Mutating a nanobody against CopC

The target is the copper resistance protein CopC from a Chthoniobacterales bacterium, and the binder is a nanobody.

Target sequence: MSHLSALAAALTLLALQTSALAHSTLDRSEPKDGAILKELPNEIRIWFTEPIKVGLSTVEARNEAGHQIDRQDLRADKKEPVLVSLSLLPNLGVGTYRVSWTAVAQDMHVSKGSYSFRITP

Starting nanobody: DVQLVESGGGLVQPGGSLRLSCAASGRTFSNQPMGWFRQAPGKEREFVVAISWNGSTSDAVSLEGRFTISRDNAKNTVYLQINSLRPEDTAVYYCASFGSAYTISSDGRIYPQYWGQGTLVTVSS

This is the structural model for those sequences.
Amino acid sequence: MSHLSALAAALTLLALQTSALAHSTLDRSEPKDGAILKELPNEIRIWFTEPIKVGLSTVEARNEAGHQIDRQDLRADKKEPVLVSLSLLPNLGVGTYRVSWTAVAQDMHVSKGSYSFRITP
Amino acid sequence: DVQLVESGGGLVQPGGSLRLSCAASGRTFSNQPMGWFRQAPGKEREFVVAISWNGSTSDAVSLEGRFTISRDNAKNTVYLQINSLRPEDTAVYYCASFGSAYTISSDGRIYPQYWGQGTLVTVSS
């Protein structure tokens, strides 16, 4: 009999439960992942699956050259706890932009991810 | 290295207020998230409140907004304002720095990289 196998199965199930309950990940965004836009957005809005600690979380937007094009003002919405916003610099050019995030959930679990959108002529 | 020195703890009456200070020395303070944790007798150390480098804050929901963090980057100092003190707020309060890169434990949680030695707050019952 393998006590290690039974423990590994239990930890796997607990990890899946904890991941679904404990981590806060991207639910949706504006602009959406893969969006193709003709008009310049003035901010990024992200809805996470659970509220995040904005004091410990980061969201950055960068152009193709790797330059940060956000105003570093990540903030949580007072009425929608899962919604955060990040202002963008004006006059964004044509090209692909990458949003990268590190989200710290209320129980201190961290998750990371990224997505992109494009501005076309 | 970063050194964090808390001050301002003491004995207070229920309903009172107290302001804790945390002086940071050593490495660059201004671009690191800072926080306050506390540990009551017989309990695990718990998160109270955190502040990002640019002033965004997050607090533990159970504390009902009675704990306010602020920072003064010019003085390398973080403050904790505690209002409407209750006997259950009696604890050692720790200033903490998360550093420039988070330390992530095997359970997926982040932990502060640096801790102060703590300051005791006692709320008389």

Residues are numbered sequentially along each chain, without an antibody numbering scheme. Every structure and outcome here is computed from modelled interfaces, and none is measured.

The starting design grips CopC mainly with two loops. CDR2 hydrogen-bonds to the backbone of target loop residues Val54, Gly55, Gln72 and Leu74. CDR3 runs along the target strand holding Met108, His109 and Val110. Between these regions, target Leu56 meets binder Ala50, Phe98, Tyr102 and Ile110. Each variant is made from the current lead, initially this design, and compared with it.

Variant 1. How would I104V, in CDR3, change the binder's engagement with the target? Prediction: it leaves engagement about the same. Binder Ile104 rests against target Val110, and valine, one carbon shorter, loses steady contact. That hydrophobic touch seems to contribute little. The lead stays.

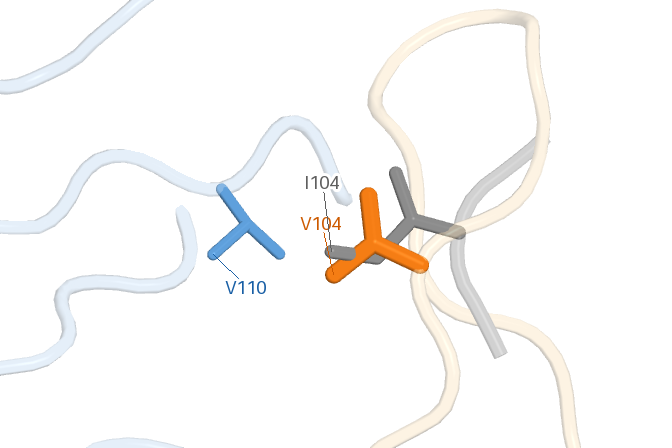
I104V beside target Val110, with the old side chain gray, the new one orange and target residues blue. Only one of the repeated predictions is pictured each time, with dashes for its possible hydrogen bonds; the description keeps to bonds found in a majority of the models.

Variant 2. Are S56Y in CDR2 and D107T and G108P in CDR3 together neutral for binding? Prediction: no, they are detrimental. In the lead, these positions hydrogen-bond to target Leu74, His109 and Val110, respectively. The variant cannot be placed reliably, so its contacts are unknown. Proline lacks a backbone NH and could disrupt pairing with the target strand, but no mutation is isolated. All are dropped.

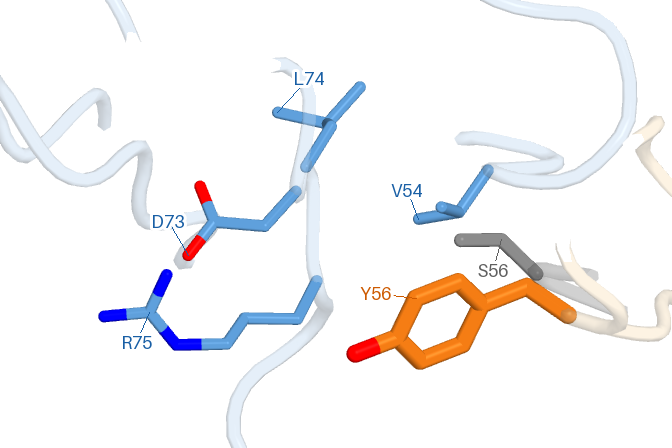
S56Y with target Val54, Asp73, Leu74 and Arg75.

Variant 3. Is the CDR3 combination I104V, R109K and I110A deleterious to binding? Prediction: no, it is roughly neutral. Binder Val104 still reaches target Val110. Lysine keeps arginine's contacts with target Met108 and His109 but loses its hydrogen bond to the target's Asp107 backbone. Alanine gives up isoleucine's packing against target Leu56, Val104, Met108 and Val110, while keeping the backbone bond to Met108. Backbone pairing may matter more here than side-chain bulk. The lead is unchanged.

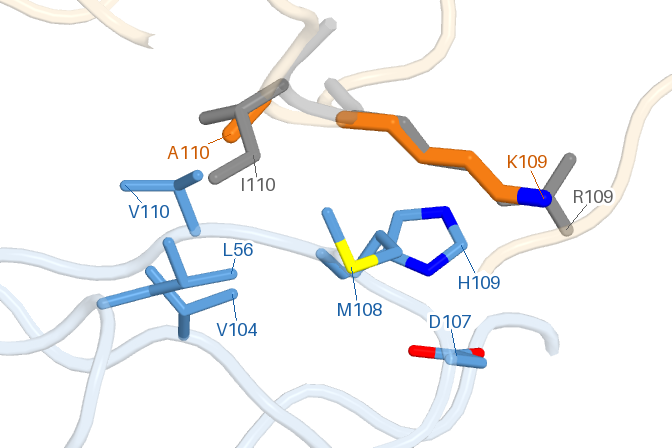
R109K and I110A with target Leu56, Val104 and Asp107 through Val110.

Variant 4. What does S30R, in CDR1, do to engagement? Prediction: it makes no real difference. Neither serine nor arginine holds a contact with CopC, so the added charge has no evident partner. It is not kept.

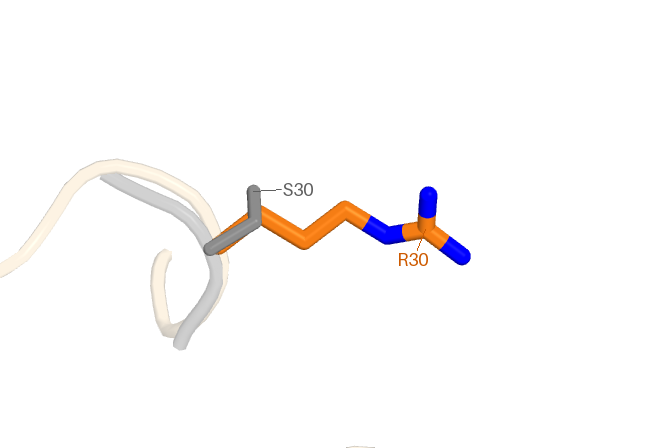
S30R, with no target residue close enough to draw.

Variant 5. Is N54G, in CDR2, a neutral change as far as binding goes? Prediction: no, it is beneficial. Asparagine hydrogen-bonds to the backbone of target Gln72, which glycine only grazes. Binder Trp53 also loses its packing against Gln72, while framework Phe47 gains contact with target Leu56. Glycine's flexibility may let the loop settle more comfortably, outweighing the lost bond. This becomes the current lead.

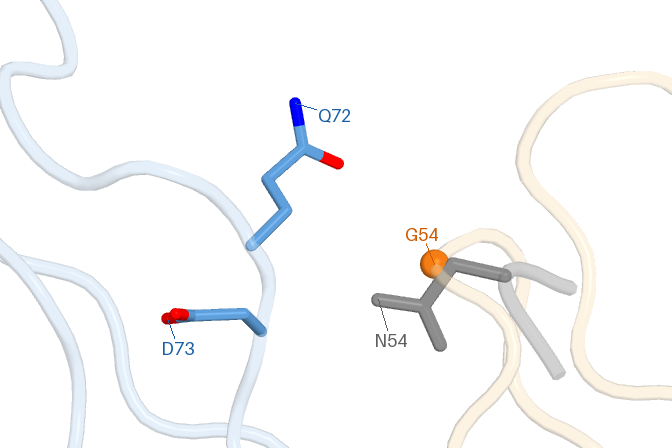
N54G with target Gln72 and Asp73.

Variant 6. Do T57S in CDR2 and G108R and I110F in CDR3 harm binding? Prediction: yes, the set is deleterious. Binder position 57 still just brushes target Val54 and Gly55, and both CDR3 positions keep their backbone bonds. Phenylalanine retains target Leu56 and Val110 but loses packing with Val104 and Met108. Binder Phe47 leaves Leu56, while Tyr102 gains contact with it and with target Thr58. The rigid ring may fit poorly, though the other mutations could be responsible. None is kept.

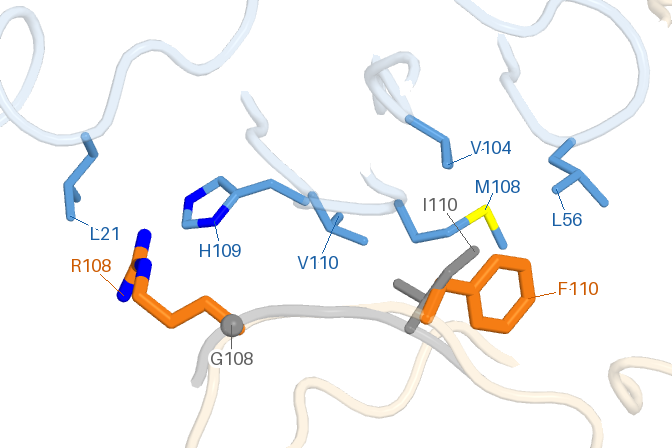
I110F and G108R with target Leu56, Val104, Met108, His109 and Val110.

Variant 7. How would P33A, in CDR1, affect engagement? Prediction: it strengthens engagement. Both residues make only glancing contact with target Gly55 and Leu56, so the contacts do not explain the gain. Removing proline's ring may relax the nearby backbone. Ala33 joins Gly54 in the current lead.

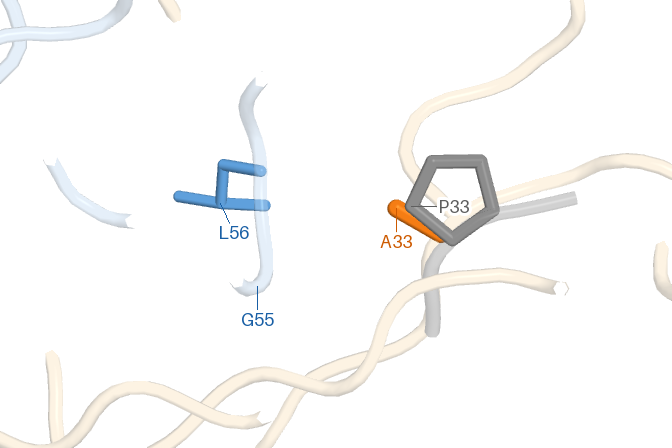
P33A with target Gly55 and Leu56.

Variant 8. Is I104V neutral in this lead's CDR3? Prediction: yes, essentially neutral. Here valine preserves isoleucine's contact with target Val110, suggesting that either branched hydrophobic residue serves. Ile104 stays.

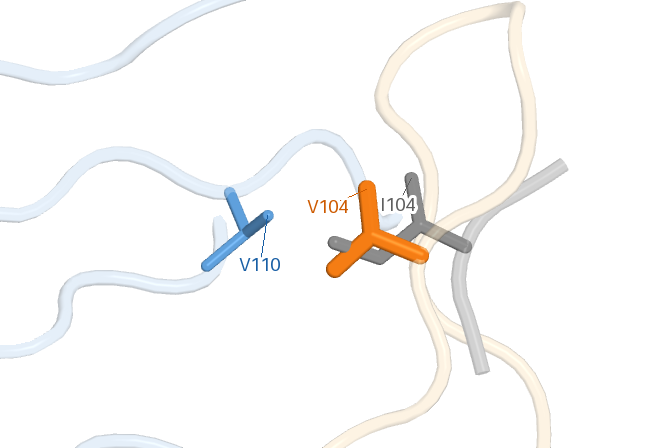
I104V next to target Val110.

Variant 9. Are I51Q, S52L and S56F, all in CDR2, deleterious to binding? Prediction: yes, severely. Glutamine loses isoleucine's faint touch on target Gly55. Leucine lies against target Gly55, Leu56 and Ser57 but forfeits serine's backbone bond to Gly55. Phenylalanine, lacking a hydroxyl, loses the bond to target Leu74 and the packing with Val54, and merely skims Gln72. Binder Ser58 also loses its Lys53 contact and Val54 bond on the target. Together, the larger residues seem to displace a closely bonded loop. They are discarded.

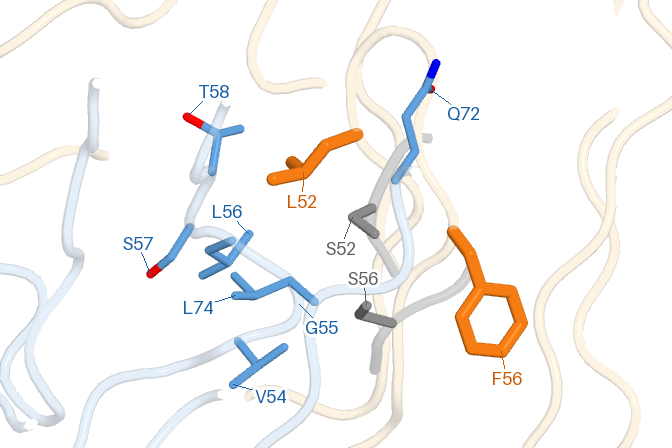
S52L and S56F with target Val54 through Thr58, Gln72 and Leu74.

Variant 10. How would Y102P, in CDR3, alter engagement? Prediction: it leaves engagement much as it was. Tyrosine lies against target Leu56 and hydrogen-bonds to its backbone, while proline makes no lasting contact. Binder Phe98 also loses target Met108, but the backbone of binder Asp59 gains a bond to target Lys53. Either that compensates or the tyrosine adds little. The lead stands.

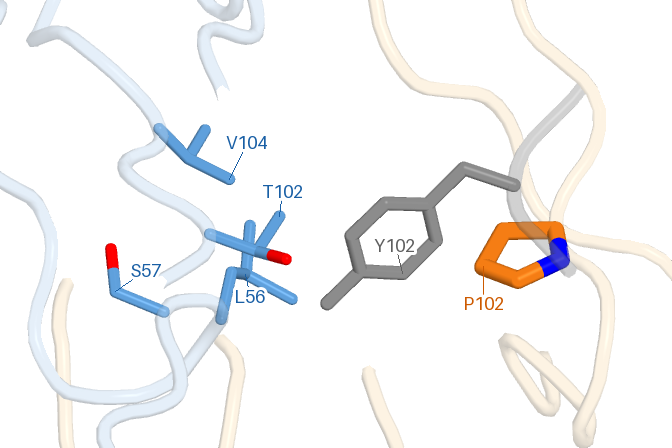
Y102P with target Leu56, Ser57, Thr102 and Val104.

Variant 11. Taken together, are W53P in CDR2 and I110L and Q113H in CDR3 neutral for binding? Prediction: no, they are beneficial. Proline gives up tryptophan's marginal contact with target Gln72, and position 113 has no steady contact before or after. Leucine keeps the backbone bond to target Met108 and the packing with Leu56, Val104 and Met108, losing only Val110. Proline might stabilize the CDR2 turn, or leucine might fit more easily, but their contributions cannot be separated. All three enter the current lead.

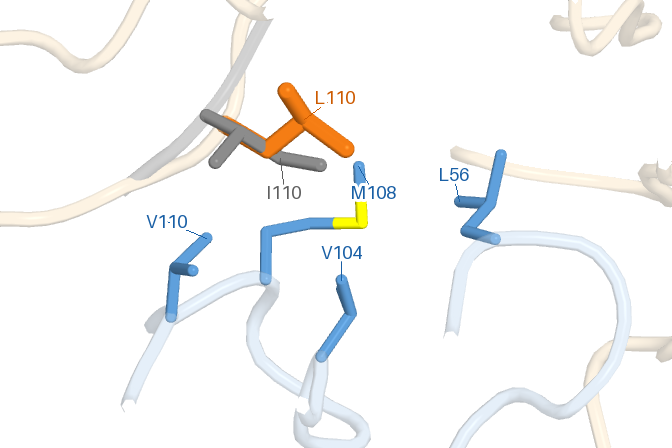
I110L with target Leu56, Val104, Met108 and Val110.

Variant 12. Do A50Y and S52T in CDR2, with G108S in CDR3, hurt binding? Prediction: yes, greatly. Alanine touches only target Leu56, whereas tyrosine also reaches Lys53 and Gly55 and bonds to the Gly55 backbone. Threonine stays against Gly55 but loses serine's backbone bond to it, while Ser108 keeps glycine's bond to target Val110. Binder Ser56 loses target Val54 and Leu74, and Ser58 trades packing with Lys53 for a hydrogen bond. Binder Asp59 also bonds to Lys53, and Phe47 reaches target Met108. The added bulk probably shifts CDR2, at a cost the new contacts cannot repay. The set is dropped.

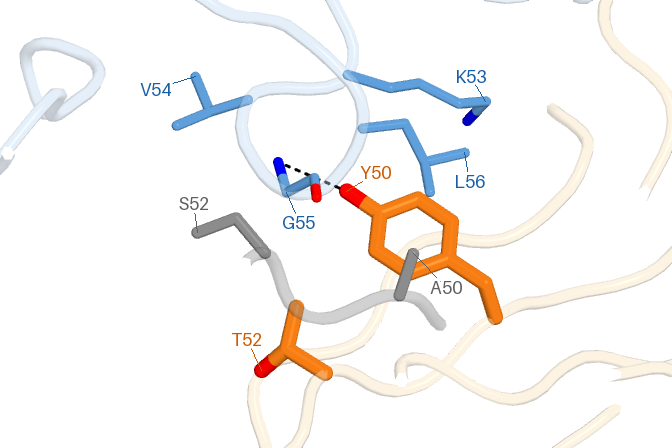
A50Y and S52T with target Lys53 through Leu56.

Variant 13. What effect would A101P, in CDR3, have on engagement? Prediction: little or none. Neither residue maintains contact with the target, and the loop apparently tolerates proline here. Ala101 remains.

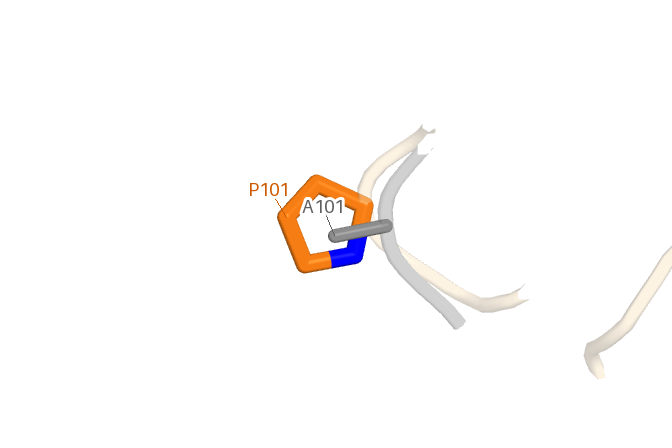
A101P, with no target residue within drawing range.

Variant 14. With Leu110 now in the binder's CDR3, is I104V neutral for binding? Prediction: yes, about neutral. Valine, like isoleucine, meets target Val110, and binder Tyr102 picks up contact with target Thr102. The extra carbon again seems dispensable, and the lead is retained.

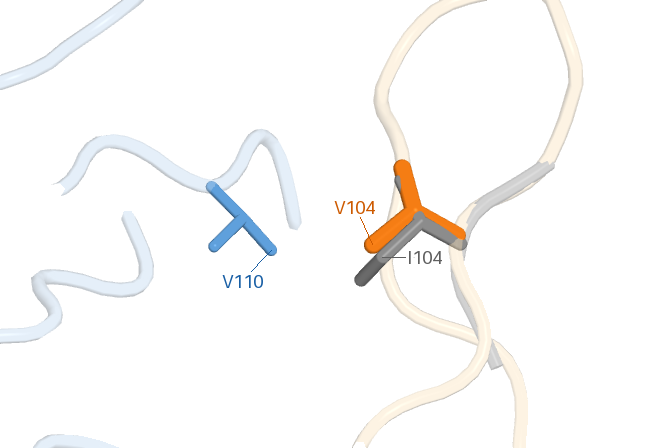
I104V alongside target Val110.

Variant 15. Is I51P, in CDR2, deleterious to binding? Prediction: yes, strongly. Both residues scarcely reach target Gly55, but neighboring binder Ser52 loses its backbone bond and packing with Gly55, and binder Ser56 loses contact with target Val54. Proline probably distorts the strand that positions CDR2, showing how a residue can matter with almost no contact of its own. Ile51 stays.

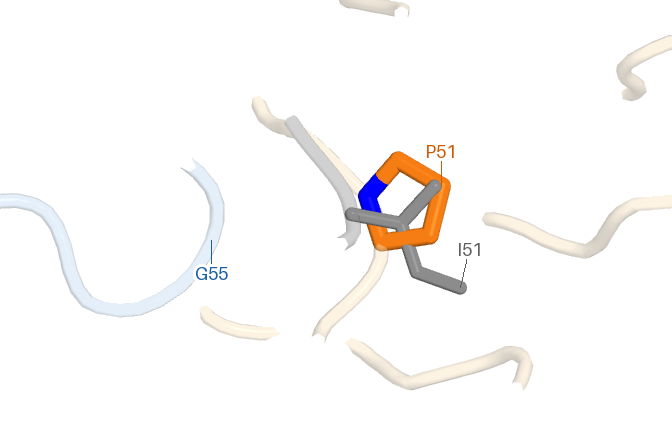
I51P with target Gly55.

Variant 16. How would P53W in CDR2, with S106E and L110I in CDR3, change engagement? Prediction: it weakens engagement. Tryptophan regains its slight touch on target Gln72, isoleucine adds target Val110 to leucine's contacts, and neither residue at 106 steadily meets CopC. The contacts do not explain the loss. Reversing two mutations from variant 11 may undo their benefit, but the new glutamate could also be the cause. The lead is kept.

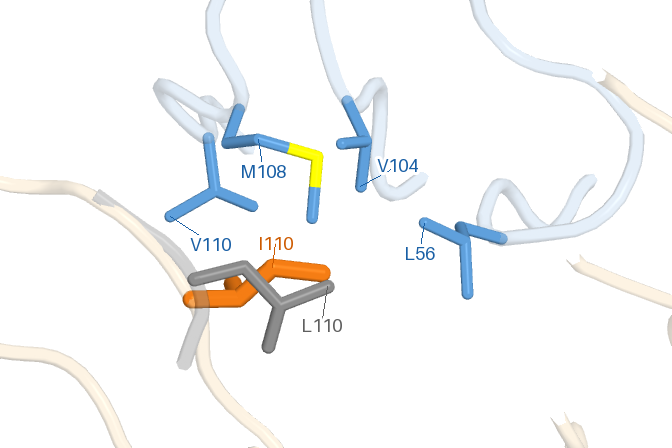
L110I with target Leu56, Val104, Met108 and Val110.

The best design overall is variant 11, carrying P33A, W53P, N54G, I110L and Q113H. Its interface is modelled with confidence, and it is predicted to bind far better than the starting design.

Final nanobody: DVQLVESGGGLVQPGGSLRLSCAASGRTFSNQAMGWFRQAPGKEREFVVAISPGGSTSDAVSLEGRFTISRDNAKNTVYLQINSLRPEDTAVYYCASFGSAYTISSDGRLYPHYWGQGTLVTVSS

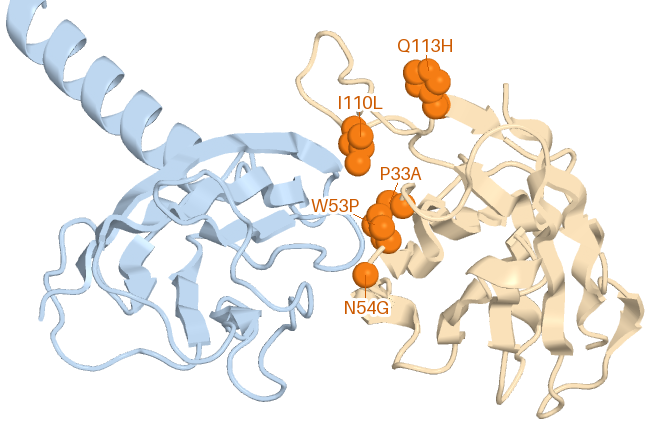
The final complex, with CopC pale blue, the nanobody pale orange and the mutated side chains as orange spheres.

The predictions favor a binder that follows CopC's exposed backbone closely. In CDR2, that means small residues: Ala50 against target Leu56, and serines at 52, 56 and 58 bonding to target Gly55, Leu74 and Val54. Ile51 appears to support this arrangement. Gly54 and Ala33 each help without adding contacts of their own, while Pro53 is favored only as part of a combination.

In CDR3, the predictions favor keeping the backbone bonds from binder positions 107, 108 and 110 to target His109, Val110 and Met108. Leucine at 110 suits the hydrophobic patch of target Leu56, Val104 and Met108, beside binder Phe98, although a combination containing alanine there is tolerated. Binder position 104 accepts isoleucine or valine, and positions 30, 101 and 102 tolerate the substitutions tried.

The predictions argue against proline at binder position 51 and against combinations that enlarge positions 50, 52 or 56. Every set that replaces binder Gly108 also fares worse, though that change is never isolated. Extra contacts appear to be a poor exchange for the CDR2 bonds to target Gly55 and Leu74.